A minibinder for 5-formyltetrahydrofolate cyclo-ligase

Our target is 5-formyltetrahydrofolate cyclo-ligase from Geodermatophilaceae, an enzyme of folate metabolism. The site combines an arginine-rich helical region, short strands, and loops carrying aromatic residues and glycines.

Here is the target sequence: MDQGDDSGGKAGLRTRVRERRAQRTPAERAAAAPALAGALLPRLGAARVVAAYVPFPEEPGYGSIPAVFTRLDARVLLPVTPAQGRELAWAVGDGRLAPGRFGVLEPMGPRLPASAVGSADVVVVPALSVALDGTRLGRGGGYYDRALLHARADAVLVALVFDGELVPSLPAEPHDRPVDVVVTPSGGWQDLRG

And here is our starting binder, 81 residues long: MMTIEEFIEFLADDDVDEEEVLREFKEAFGFDPSDYDGAGSPGGTITALSYVIFYAIEDIEDEEIYDRLKEKLERLRRARR

Co-folded model of the target and the binder:
């Protein structure tokens, strides 16, 4: 893709998903979060390093997902938003979070370079929607698209979405890296690799 | 009720009231940025600006609005330091 994509098409899809998420009740979010955490935690037991993220309040897993990471024996890497550009830095999650430069909750530990995600066996990535072929509709900031360039080819990519956000198809670019697994509240851990 | 695009233009205005920003943000995105666990330290308007600039505005290609939001965020961050 010489221009990258049809930004109007993906942008429209993101807007529609954000609007549907905004209409979810607190009860729906509260029920979904522990279901996602319960489906995720048993599947991460063999990993030595997990890269993940702290959900925003409207995102699947808010309230429950950070606790998963404190229960793992694995080293957990959490993102740190850079002052400039879109190349995430990382830090080891030790259960302590504080508002970072932009008000986003970030780990309090020492900063690691963007390349640190290259050590991850599993990368848990944010998504607005996931297609059955693993195509991910991301938040739109490009942070994880850039971060995944550092990830090992054999790392298992996992996305968390609400019910109804696993869909038949989404627009894909030739260089997009599909997720291997999607986790939904009702469907649990679903391997998309075939 | 504002569309996401209308909210972005509203957020770029220098004279907006923080309570109105928080209310309109919640309508647009489904959460109150001042209730985000760590967000109380930098203020809800800073969180709203950060969210829009880094996670939402890619879908709106108005460069003048983007520059105004970025300048506003930087000004507010300096005032807090």
């Amino acid at each position: 893709m010489d221009q990258g994509d049809d930004s109007g098409g993906k942008a429209g899809l993101r807007t529609r998903v954000r609007e549907r998420r905004a209409q979810r009740t607190p009860a729906e979010r509260a029920a979904a979060a522990p279901a996602l955490a319960g489906a995720l935690l048993p599947r991460l037991g063999a990993a030595r390093v997990v890269a993940a993220y702290v959900p925003f309040p409207e995102e699947p897993g808010y309230g429950s997902i950070p606790a998963v990471f404190t229960r793992l024996d694995a080293r957990v890497l959490l993102p740190v938003t850079p002052a400039q550009g879109r190349e995430l830095a990382w830090a080891v999650g030790d259960g302590r979070l504080a508002p970072g430069r932009f008000g986003v909750l970030e780990p309090m530990g020492p900063r690691l370079p963007a390349s640190a995600v290259g050590s991850a066996d599993v990368v848990v990535v944010p998504a607005l929607s996931v297609a059955l072929d693993g195509t991910r509709l991301g938040r739109g900031g490009g942070y994880y698209d850039r971060a995944l360039l550092h990830a090992r080819a054999d790392a298992v990519l996992v996305a968390l979405v609400f019910d109804g956000e696993l869909v038949p198809s989404l627009p894909a670019e030739p260089h997009d890296r599909p997720v291997d697994v999607v986790v939904t509240p009702s469907g649990g851990w679903q391997d998309l690799r075939g | 009720m504002m569309t996401i695009e209308e909210f972005i233009e509203f957020l770029a205005d220098d004279d907006v009231d923080e309570e109105e920003v928080l209310r309109e943000f919640k309508e647009a995105f489904g959460f109150d940025p001042s209730d985000y666990d760590g967000a109380g330290s930098p203020g809800g308007t800073i969180t709203a600006l950060s969210y829009v600039i880094f996670y939402a505005i890619e879908d709106i290609e108005d460069e003048e609005i983007y520059d105004r939001l970025k300048e506003k965020l930087e000004r507010l961050r300096r005032a807090r330091r």

Every structure and binding outcome here is a computer prediction, not a measurement. Each candidate makes one mutation in the baseline, meaning the best binder so far.

We begin with p.Phe31Asp. The binder's Phe31 sits in a loop, resting against the target's Phe56, Pro57 and Glu58. This candidate is predicted to bind worse, and it cannot be placed reliably on the target. Aspartate probably gives up aromatic packing while bringing a negative charge near the target's Glu58. We keep phenylalanine.

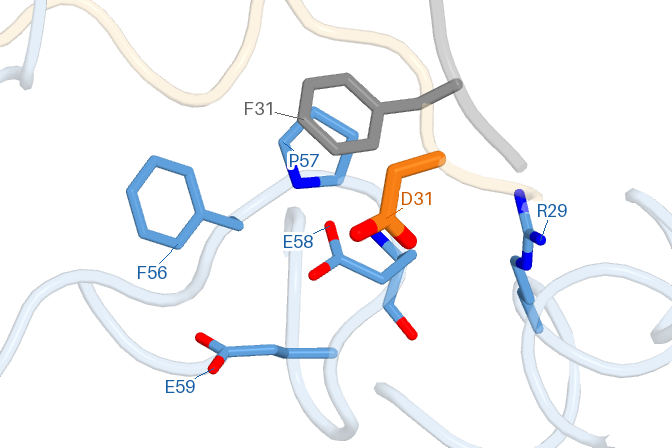
The p.Phe31Asp variant is overlaid on the baseline pose, with the old side chain gray, the new one orange, and target residues including Phe56, Pro57 and Glu58 blue. In every panel, a dashed line is a polar contact in that particular model; the text counts only contacts that most of the models share.

Next, p.Glu61Asp shortens a loop residue that has no consistent contact with the target. Computed binding is about the same, so the baseline stands. The variant's placement is uncertain, but the result fits a position that contributes little.

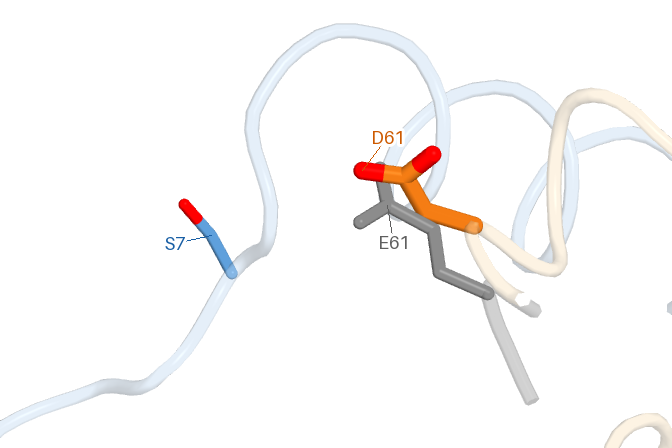
Here is p.Glu61Asp with the target's Ser7.

With p.Phe31Tyr, we add a hydroxyl to the binder ring that lies against the target's Phe56, Pro57 and Glu58. Predicted affinity decreases, and no dependable pose emerges. Taken with the aspartate result, this suggests that the patch prefers a wholly nonpolar side chain. Phenylalanine stays.

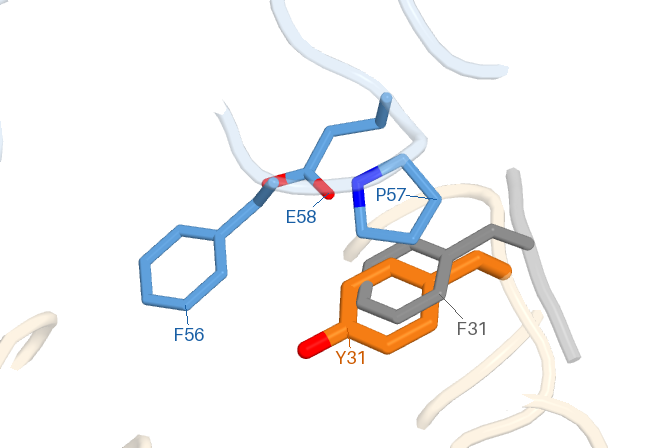
The p.Phe31Tyr mutation appears beside target residues Phe56, Pro57 and Glu58.

Now consider p.Phe29Trp, in the binder's second helix, where phenylalanine leans on the target's Arg18. This is a poorer predicted binder, and we set it aside. There is no trustworthy pose to inspect, though the larger ring may simply be hard to accommodate.

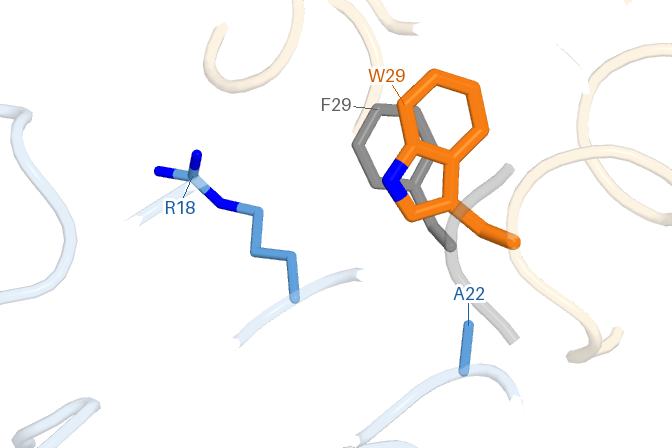
The p.Phe29Trp variant is overlaid on the baseline pose, with the target's Arg18 and Ala22.

In the third helix, p.Asp37Ala replaces an aspartate that only grazes the target's Leu105. Computed binding goes up sharply, and this becomes the baseline. The alanine itself just brushes the target's Pro99, Gly103 and Leu105. Elsewhere, however, binder Ile46 now meets target Phe102, and binder Thr47 settles against target Gly103 and hydrogen bonds to its backbone. A carboxylate is costly to shield from water, so removing it plausibly lets this whole region sit closer.

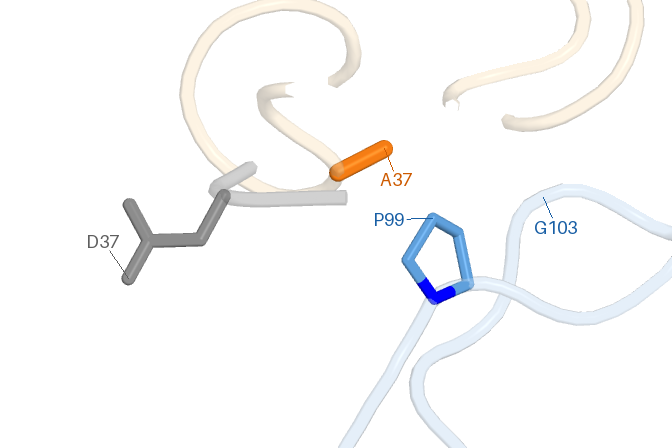
For p.Asp37Ala, the previous binder is overlaid on the new pose near target Pro99 and Gly103.

Our next candidate, p.Thr47His, changes that fourth-helix threonine, with its packing and hydrogen bond to the target's Gly103. It is predicted to bind far worse, so threonine remains. Histidine finds no lasting contact and the binder shifts. It gains a salt bridge to the target's Arg86, but binder Phe31 leaves target Phe56, and binder Tyr36 leaves target Val104. The ring is probably too bulky for so close an approach to the backbone.

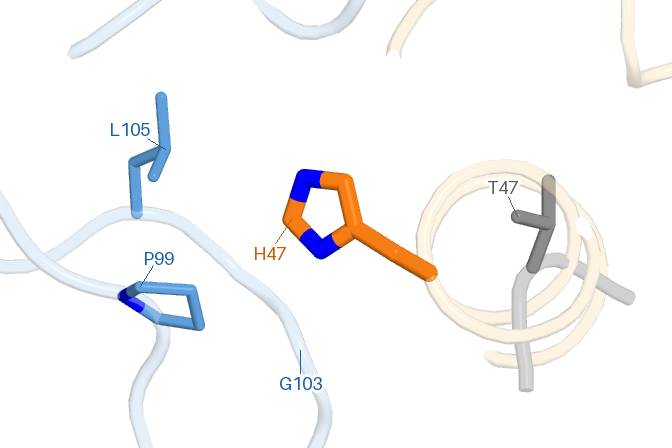
For p.Thr47His, the previous binder is overlaid on the new pose beside target Pro99, Gly103 and Leu105.

Farther along that helix comes p.Ala56Met. The alanine hydrogen bonds through its backbone to the target's Arg18. The mutation is predicted to stabilize the complex, and we carry it forward. Methionine now lies against that arginine, while the binder's backbone gains hydrogen bonds from Ile53 and Phe54 to target Arg86, and from Tyr55 to target Gly141. Binder Tyr55 does lose touch with target Val104. Arginine has a long hydrocarbon stem, which likely suits a flexible, nonpolar neighbor.

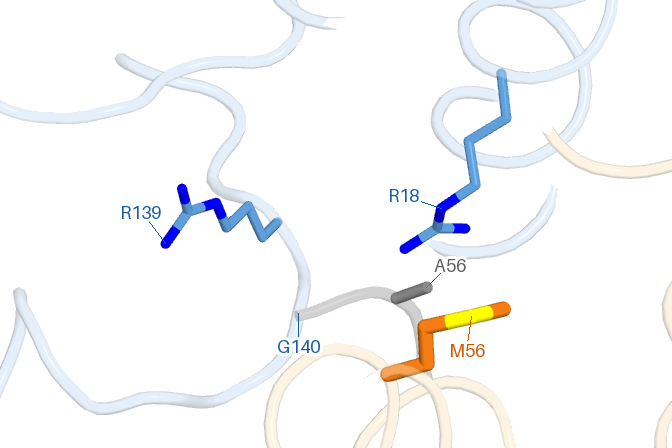
Here is p.Ala56Met with the target's Arg18, Arg139 and Gly140.

In the fifth helix we try p.Arg77Tyr. This arginine rests against the target's Arg101 and Phe102 and hydrogen bonds to the backbone of Arg101, with the positive charges close together. Predicted affinity decreases greatly, and the baseline is unchanged. Tyrosine contacts the target's Pro99, Phe102 and Gly103, but in a different binding pose. Arginine's reach and hydrogen bond seem to outweigh any charge repulsion.

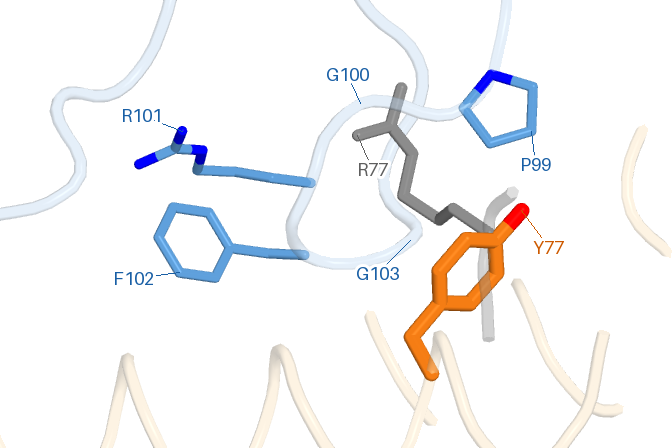
For p.Arg77Tyr, the previous binder is overlaid on the new pose along target residues Pro99 through Gly103.

What about p.Gly40Tyr? This loop glycine makes only glancing contact with the target's Pro99. Computed binding goes down steeply, so we keep glycine. The tyrosine merely skims the target's Tyr62, and the binder moves. Despite some new contacts, its Ile4 and Phe29 leave target Arg18, and its Gly30 loses a hydrogen bond to target Arg29. The loop may depend on glycine's small size or backbone freedom.

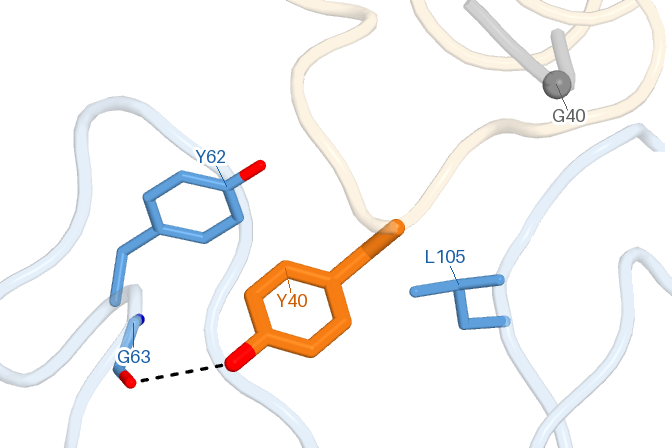
For p.Gly40Tyr, the previous binder is overlaid on the new pose with target Tyr62, Gly63 and Leu105.

In the same loop, p.Pro42Asp replaces a proline that sits against the target's Gly103. This is a much poorer predicted binder, and we drop it. Aspartate hardly reaches the target's Pro99 and Gly103, and the shifted binder loses packing at target Arg18 and Phe102. Proline probably shapes the loop, and a negative charge may be unwelcome here, as it seems to be at binder position 37.

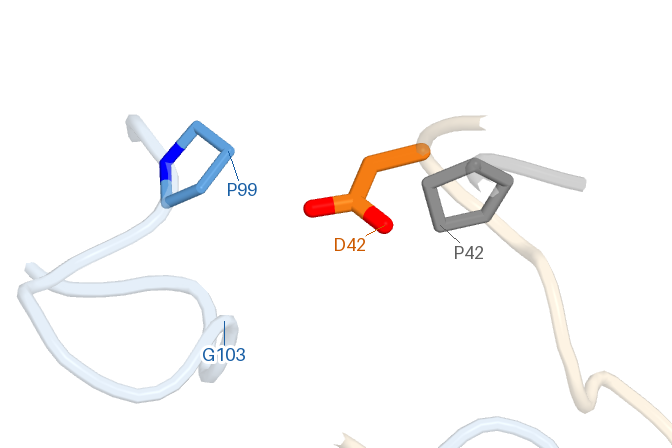
For p.Pro42Asp, the previous binder is overlaid on the new pose next to target Pro99 and Gly103.

Back in the fourth helix, p.Ile53Val trims a residue whose backbone hydrogen bonds to the target's Arg86. The mutation is predicted to destabilize the complex, so isoleucine stays. Valine preserves that bond, yet binder Phe31 parts from target Phe56, and binder Thr47 from target Gly103. The local contacts don't explain this; altered packing within the binder is one possibility.

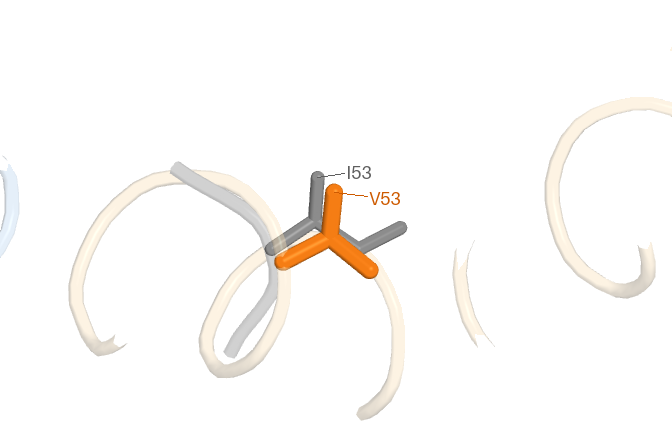
The p.Ile53Val mutation is shown with no target residue near enough to draw.

One turn along, we have p.Ile57Gln. The isoleucine touches the target's Arg86 and Gly141 and shares a backbone hydrogen bond with its Gly140. Predicted affinity increases, and this candidate becomes the baseline. Glutamine keeps the bond to target Gly140 and the packing against Gly141, and adds a hydrogen bond to the latter's backbone. Binder Ile53 and Phe54 give up their bonds to target Arg86. Glycines leave their backbone accessible, which likely makes a polar amide a good partner.

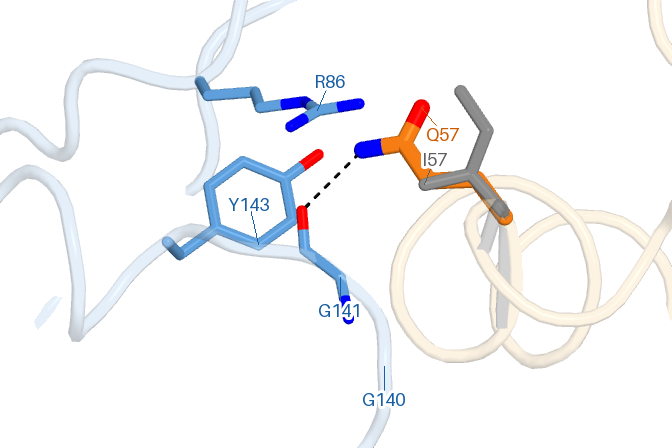
Here is p.Ile57Gln among the target's Arg86, Gly140, Gly141 and Tyr143.

Now take p.Gly30Ile, at a loop glycine whose backbone hydrogen bonds to the target's Arg29. This candidate is predicted to bind much worse and is not kept. Isoleucine does contact the target's Ala22, Arg29 and Glu58, but the hydrogen bond disappears. Binder Phe31 also loses target Phe56, and binder Tyr36 loses its hold on target Leu105. A branched side chain probably distorts the loop that positions those aromatics.

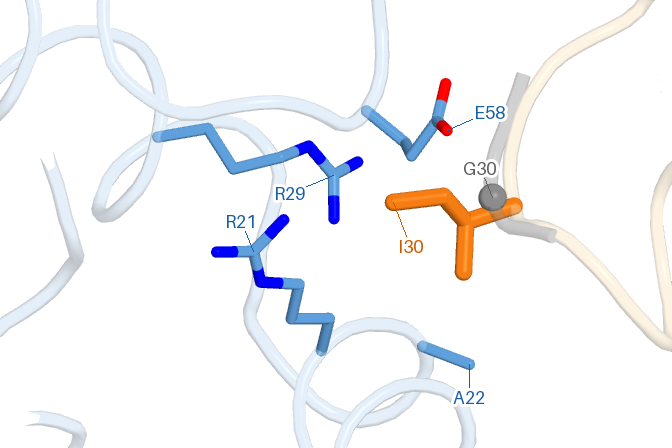
The p.Gly30Ile mutation appears with target residues Arg21, Ala22, Arg29 and Glu58.

With p.Ser41Ile, we replace a loop serine that lightly brushes the target's Pro99. The mutation is predicted to destabilize the complex severely, so serine stays. Isoleucine makes fuller contact with that proline, but binder Pro42, Phe54 and Arg77 lose their packing against target Gly103, Thr81 and Arg101, respectively. The added bulk may prop the surfaces apart.

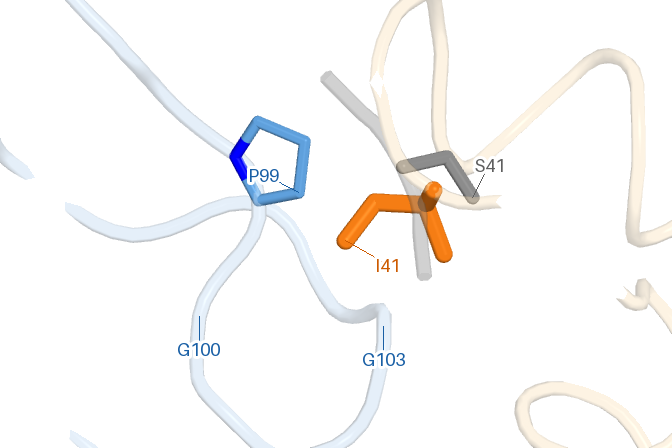
Here is p.Ser41Ile beside the target's Pro99, Gly100 and Gly103.

In the second helix, p.Glu27Gln neutralizes a glutamate that just reaches the target's Ala22. Predicted affinity is essentially unchanged, and we keep the baseline. Glutamine makes the same faint contact, suggesting that this charge matters little.

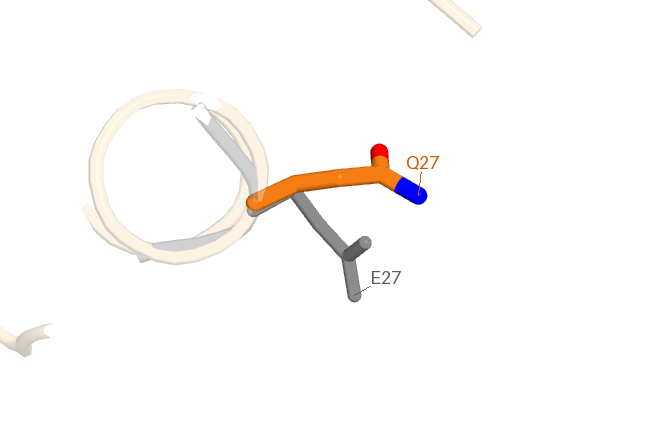
The p.Glu27Gln mutation is shown without target residues, as none lies close enough.

The best design overall carries p.Asp37Ala, p.Ala56Met and p.Ile57Gln. It is predicted to bind far better than the start, with a confidently modelled interface.

Here is its sequence: MMTIEEFIEFLADDDVDEEEVLREFKEAFGFDPSDYAGAGSPGGTITALSYVIFYMQEDIEDEEIYDRLKEKLERLRRARR

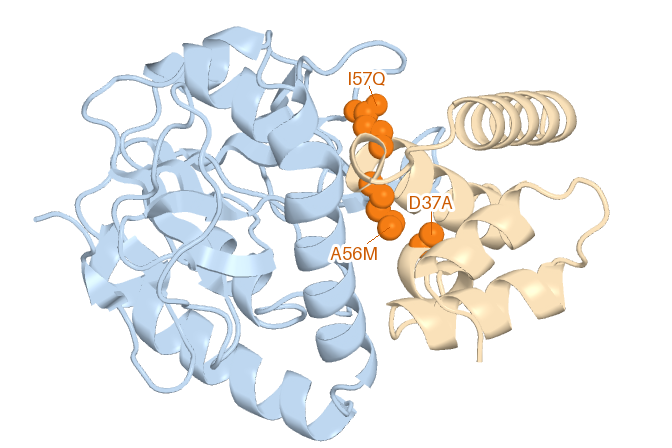
The whole final complex has the target in pale blue, the binder in pale orange, and side chains that differ from the start as orange spheres.

So what does this target want? The predictions favor an aromatic center, with binder Phe31, Tyr36, Tyr51 and Tyr55 around target Phe56, and binder Ile46, Ser50, Phe54, Leu73 and Arg77 around target Phe102. They favor hydrogen bonds to exposed target backbone, supplied by binder Tyr36, Thr47, Ser50, Gln57 and Arg77. Along the arginine-rich helix, binder Glu58 and Asp59 pair with target Arg14, while nonpolar Ile4 and Met56 lie against target Arg18.

Where the binder approaches the target's Pro99 to Leu105 stretch, the predictions favor compact, uncharged binder residues: Ala37, Gly40, Ser41, Pro42 and Thr47. They also favor keeping the binder's Phe29, Gly30 and Ile53. They disfavor added bulk or negative charge at that close approach, polarity at binder position 31, and any new local contact that comes at the cost of the established aromatic packing.